Shaping a nanobody against elongation factor 1-beta

A phenylalanine on a loop is the most distinctive residue of this site on elongation factor 1-beta from a Thermoprotei archaeon. The site also offers isoleucines, a tyrosine and several acidic glutamates. All structures and effects described here come from computer prediction rather than measurement, and real binding may differ.

Target sequence: MSGGRVLVVVKVYPESPEVSIEDLIERIKSVLPQNISLEKSEIEEIGFGIKILRAYIVMPEEYEGGTSDIENKLLSTEGVSQIEIEYVTRLPS

Starting nanobody: QVQLQESGGGLVQAGDSLRLSCAASGRIPSNSIVGWFRQAPGKEREFVAASYRPNLGADSVKGRFTISRNNAKNTVYLQMNSLKPEDTAVYYCVAGEREEDGDSGSYEIYEYWGQGTQVTVSS

Numbering runs sequentially along each chain, without an antibody scheme. At the start, that phenylalanine, target F48, meets binder I33, F37, V94, E111 and W113. Every substitution is in the binder, and each mutant is compared with its parent, the best design so far.

What happens with L56E and G57D in CDR2? L56 grazes target P14, E15, I50 and S81, and G57 grazes target E15 and S16. The pair is predicted to be very harmful, and the mutant cannot be placed reliably. The added negative charges may be repelled by target E15.

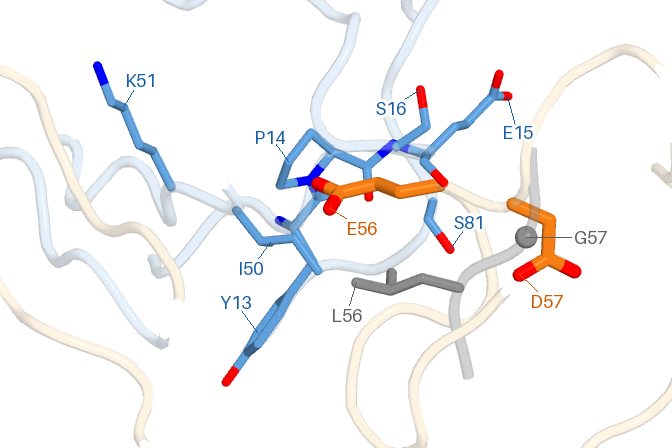
L56E and G57D laid onto the parent's pose, with old side chains gray, new ones orange and target residues, including P14, E15, S16 and I50, blue. Only one of the repeated predictions is pictured each time, with dashes for its possible hydrogen bonds; the text follows the consensus of the predictions, so the two can differ.

How do I33L in CDR1 and E111Y in CDR3 fare? I33 rests against target I46 and F48, while E111 contacts F48 and hydrogen-bonds to its backbone. The pair is expected to reduce affinity. No dependable pose emerges, so contacts cannot explain why.

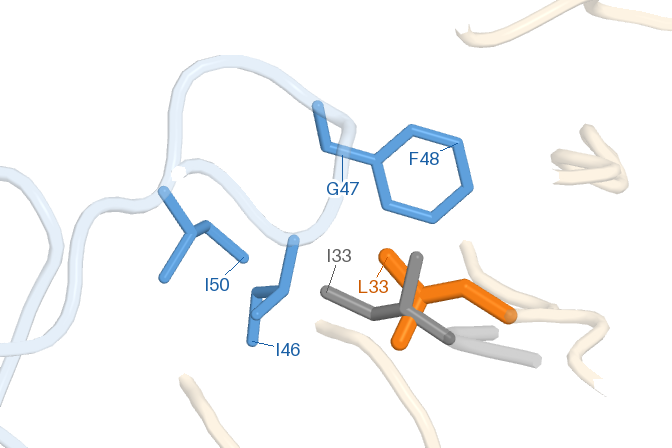
I33L beside target I46, G47, F48 and I50.

What about R53K, L56I and G57Y in CDR2? R53 forms a salt bridge with target E84 near the like-charged target K11, while L56 and G57 skim the surface around target E15. This mutant is predicted to be helpful and becomes the parent.

K53 keeps both charge interactions and adds contact with target Y13. I56 settles against target P17 and I50, while Y57 makes only light contact. Elsewhere, binder I33, A50 and D59 gain contacts, and W113 leaves target F48. Closer nonpolar packing may explain the gain, though no single substitution can be credited.

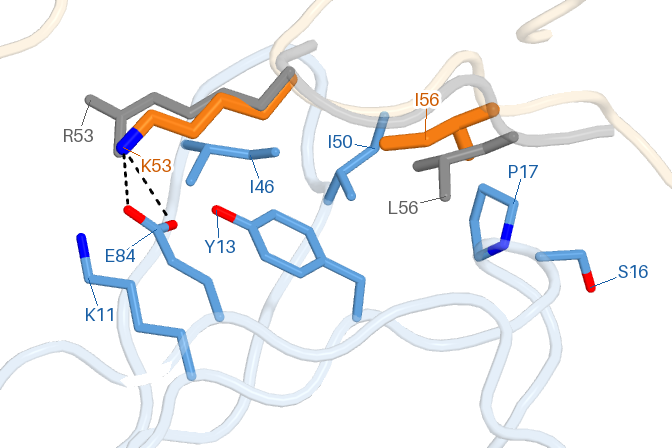
R53K and L56I with target K11, Y13, P17, I50 and E84.

What follows from I33F and, in CDR3, I109L? Both isoleucines lie against target I46 and G47, and I33 also meets F48. The pair is expected to reduce affinity sharply. Both positions lose target G47, as F33 reaches target I50 and L109 target E45. Binder A50, I56 and D59 lose recently gained contacts, while W113 regains F48. The new shapes may nudge the whole binder out of register.

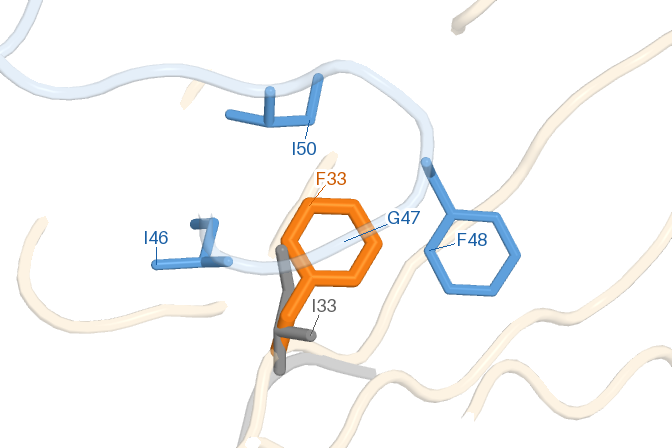
I33F among target I46, G47, F48 and I50.

What do N55L and I109R do? N55, in CDR2, has no lasting target contact, and I109 touches target I46 and G47. The pair is predicted to be harmful. L55 finds no steady partner, and R109 keeps only G47. Binder K53 loses target Y13, and binder Y107 its hydrogen bond to target E44. Arginine may replace isoleucine's compact packing poorly, even near acidic residues.

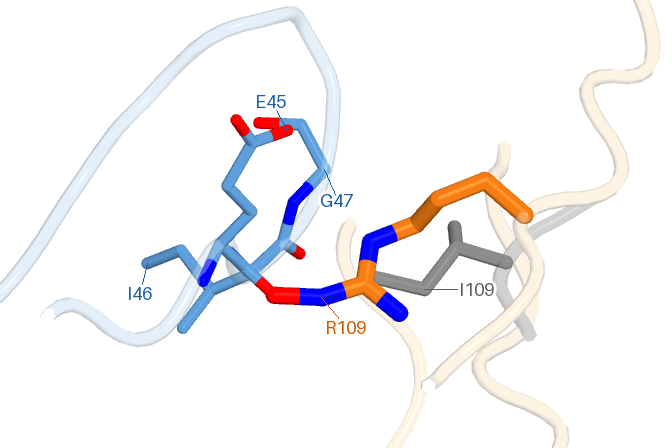
I109R near target E45, I46 and G47.

How does the parent respond to G35L in CDR1 and P54L in CDR2? G35 brushes target F48, and P54 sits against target Y13 and Q82. The substitutions are predicted to be very harmful, leaving no trustworthy pose. Either leucine could be too bulky for its space.

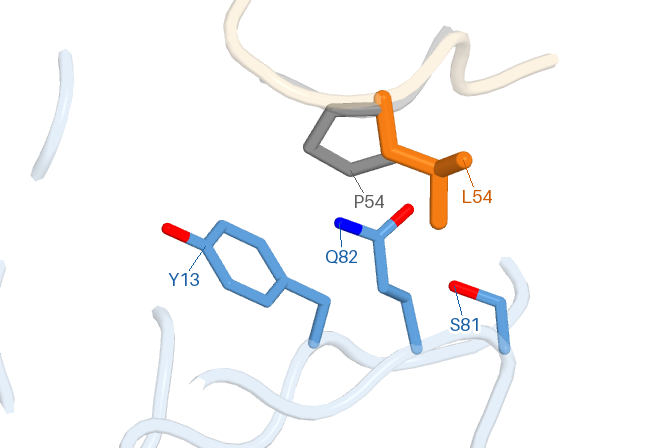
P54L laid onto the parent's pose, near target Y13, S81 and Q82.

What comes of I33Q, A58K and V94F? I33 contacts target I46, G47 and F48, A58 in CDR2 grazes target E18, and V94 in CDR3 meets F48. Affinity is expected to fall steeply, and the binder's placement becomes uncertain. A polar amide and a large ring may both disturb the nonpolar pocket around target F48.

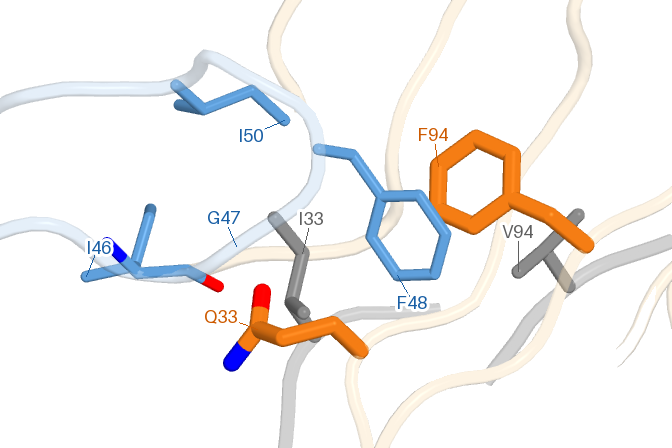
I33Q and V94F with target I46, G47, F48 and I50.

And G35K, V94T and I109V? G35 lightly touches target F48, V94 presses against it, and I109 meets target I46 and G47. This mutant is predicted to be very harmful and has no reliable pose. Burying a charge and a hydroxyl beside a phenyl ring is probably costly, and valine has less reach than isoleucine.

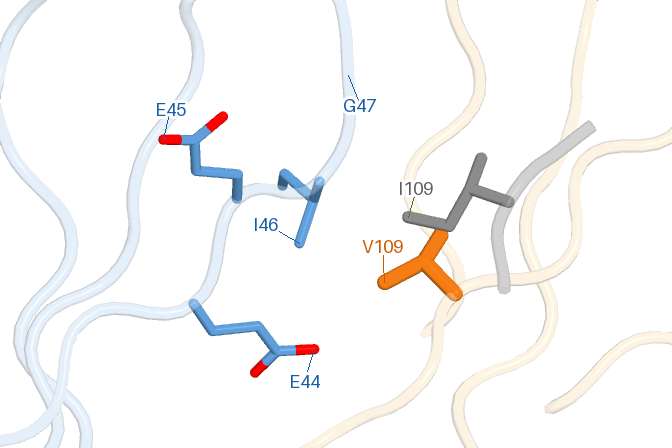
I109V beside target E44, E45, I46 and G47.

What is the effect of G35S with Y52Q? G35 borders target F48, and Y52, in CDR2, lies against target Y13 and I46. The pair is expected to reduce affinity greatly, with no convincing complex. Losing the aromatic surface is a plausible cause, but serine may also crowd F48.

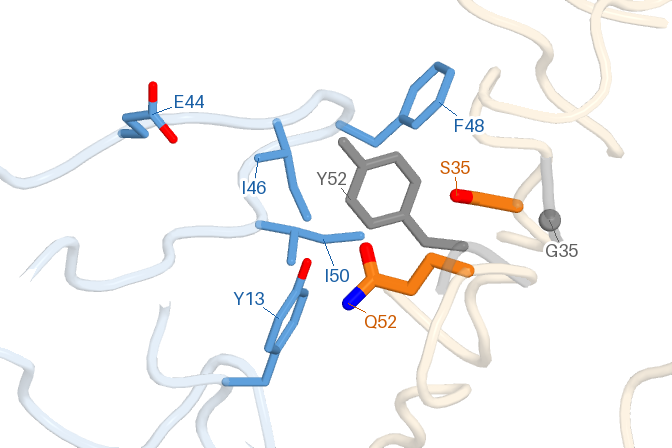
Y52Q and G35S with target Y13, I46, F48 and I50.

How do Y52L, P54E and I56H turn out? Y52 touches target Y13 and I46, P54 target Y13 and Q82, and I56 target P17 and I50. The set is predicted to be very harmful, and the pose is unresolved. Removing a ring while adding polar groups probably weakens CDR2's nonpolar face.

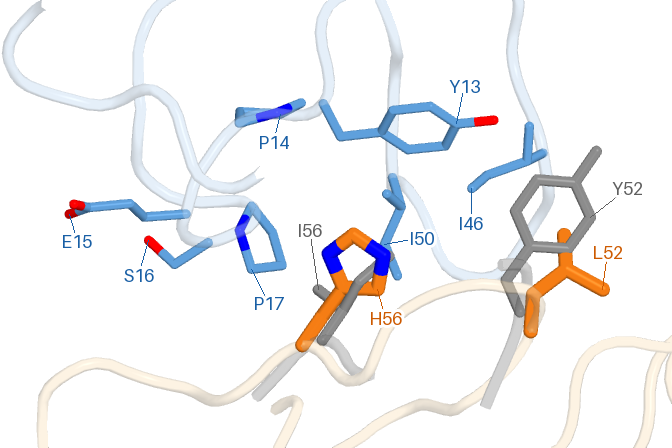
I56H and Y52L near target Y13, P17, I46 and I50.

What about V94Y and I109M? V94 meets target F48, and I109 target I46 and G47. The pair is expected to reduce affinity. Y94 still touches F48, but M109 keeps only I46. Binder W113 replaces A50 against F48, while binder I33 loses target G47 and I56 loses target P17. The larger or longer side chains may shift the fit.

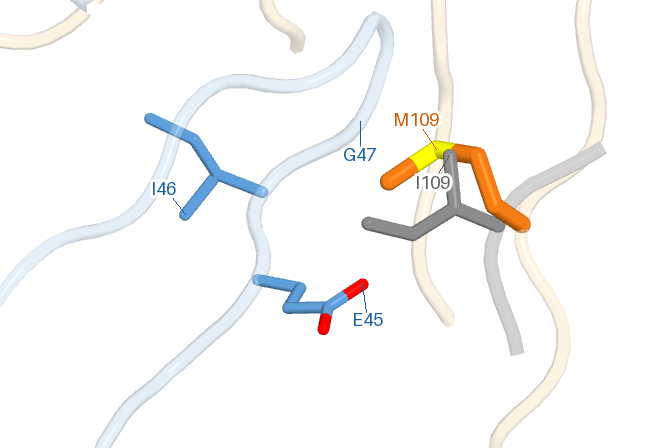
I109M beside target E45, I46 and G47.

What happens with I33L, K53Y and I109R? The isoleucines cover target I46 and G47, I33 also meets F48, and K53 touches target Y13 and pairs with E84, near K11. The set is predicted to be very harmful, with no dependable pose. Tyrosine cannot keep the salt bridge, which may contribute, although I109R could share the blame.

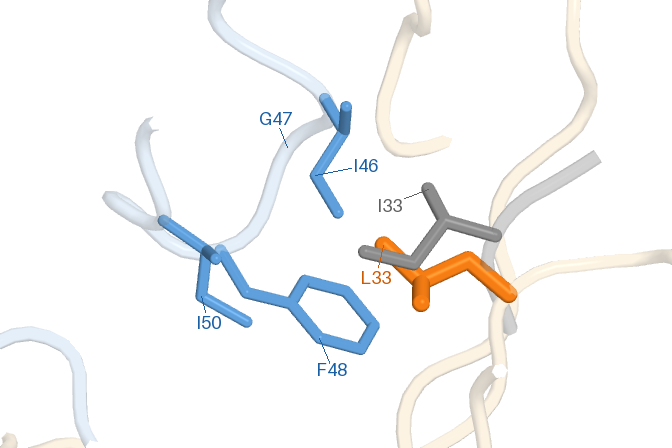
I33L with target I46, G47, F48 and I50.

What do I33L, P54A and E111Y do together? I33 spans target I46 to F48, P54 meets target Y13 and Q82, and E111 contacts target F48 and bonds to its backbone. The mutant is expected to enhance affinity and becomes the parent.

L33 touches G47 and F48, A54 keeps Y13, and Y111 preserves both F48 interactions. New backbone hydrogen bonds link binder N55 to target S81 and binder Y57 to target E15 and S16. Binder K62 loses a hydrogen bond to E15, and I109 loses G47. Replacing the rigid proline may let CDR2 settle closer. I33L with E111Y is predicted to be harmful in the starting design, so the difference presumably lies in P54A, the inherited CDR2 substitutions, or both.

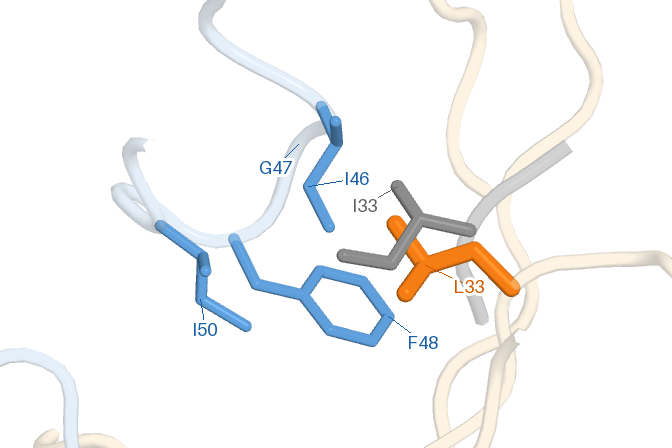
I33L near target I46, G47, F48 and I50.

How do I56N and D59K in CDR2 fare? I56 rests on target S16, P17 and I50. D59 hydrogen-bonds to target S16 and has a backbone hydrogen bond with target E18, lying against it despite their like charges. The pair is predicted to be very harmful.

N56 bonds to the backbone of target P14 and touches E15 and I50, but loses S16 and P17. K59 only grazes E18, and binder Y57 loses its bond to S16. The lost packing and hydrogen bonds apparently matter more than matching charges.

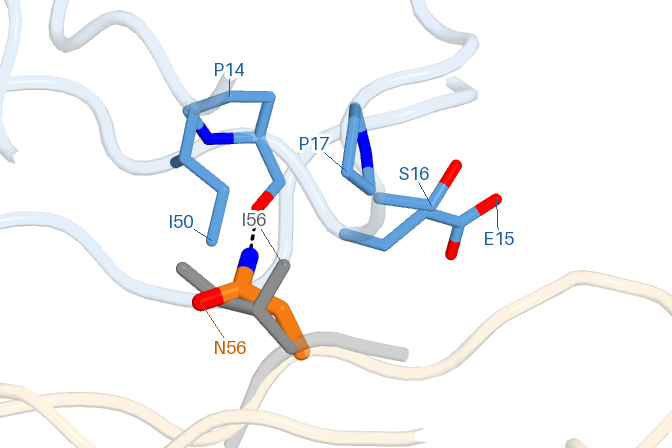
I56N among target P14, E15, S16, P17 and I50.

What comes of I28L and N55L? I28, in CDR1, has no steady target contact, and N55 makes a backbone hydrogen bond to target S81. The pair is predicted to be helpful and is carried forward. L28 still has no lasting partner, and L55 keeps the same bond, so the contacts do not explain the gain.

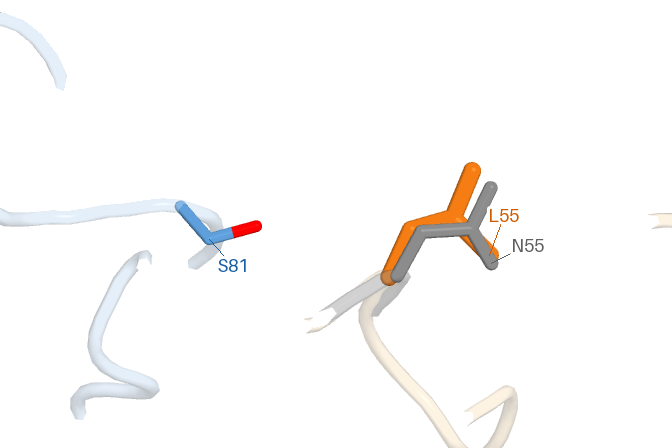
N55L beside target S81.

What about K53R, Y57K and D59S? K53 touches target Y13 and pairs with E84, Y57 makes backbone bonds to target E15 and S16, and D59 engages target S16 and E18. The set is expected to reduce affinity sharply.

R53 keeps Y13 and E84, and binder A54 gains target Q82. However, K57 retains only the E15 bond, and S59 merely brushes S16 and E18. A looser hold on this target loop is the likely cause.

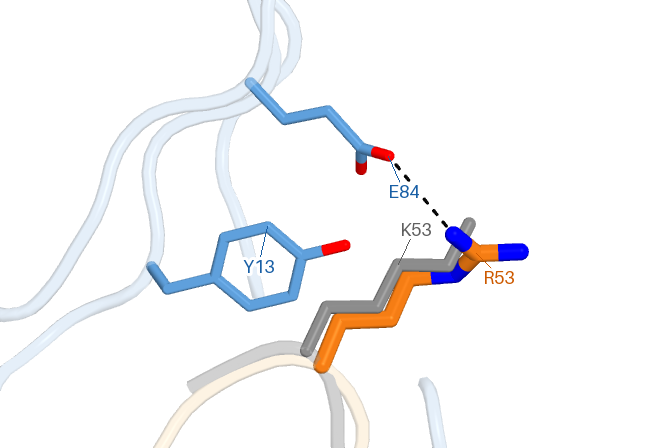
K53R with target Y13 and E84.

The best design overall carries I28L, I33L, R53K, P54A, N55L, L56I, G57Y and E111Y. Its interface is modelled with confidence, and it is predicted to bind far better than the start.

Final sequence: QVQLQESGGGLVQAGDSLRLSCAASGRLPSNSLVGWFRQAPGKEREFVAASYKALIYADSVKGRFTISRNNAKNTVYLQMNSLKPEDTAVYYCVAGEREEDGDSGSYEIYYYWGQGTQVTVSS

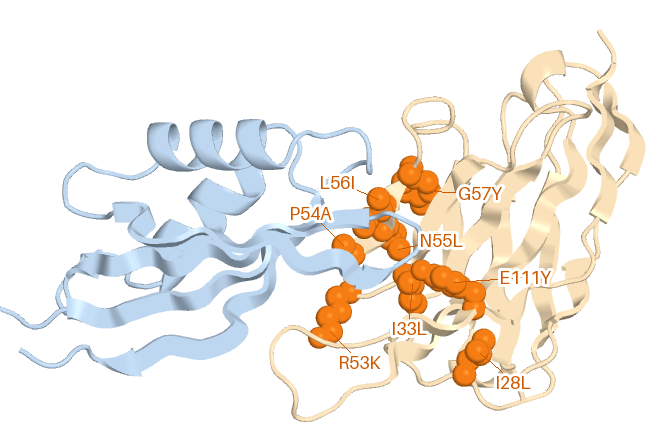
The final complex, with the target pale blue, the binder pale orange and side chains that differ from the start as orange spheres.

The predictions favor a snug nonpolar pocket for target F48, lined by binder L33, F37, F47, A50, V94 and Y111. In CDR2 they favor an aromatic residue at 52 against target Y13 and I46, a positive charge at 53 for target E84, a small residue at 54, and a branched nonpolar one at 56 against target P17 and I50. Backbone hydrogen bonds at binder 55 and 57, aspartate at 59, and salt bridges from binder K62 and R98 to target E15 and E44 complete the interface.

They disfavor replacing binder G35 or Y52, putting rings at 33 or 94, and placing polar side chains at 56. Every mutant replacing binder I109 also fares worse, although that residue is not among the final contacts. Because the substitutions all come in groups, these preferences are inferences, and they can change with the parent.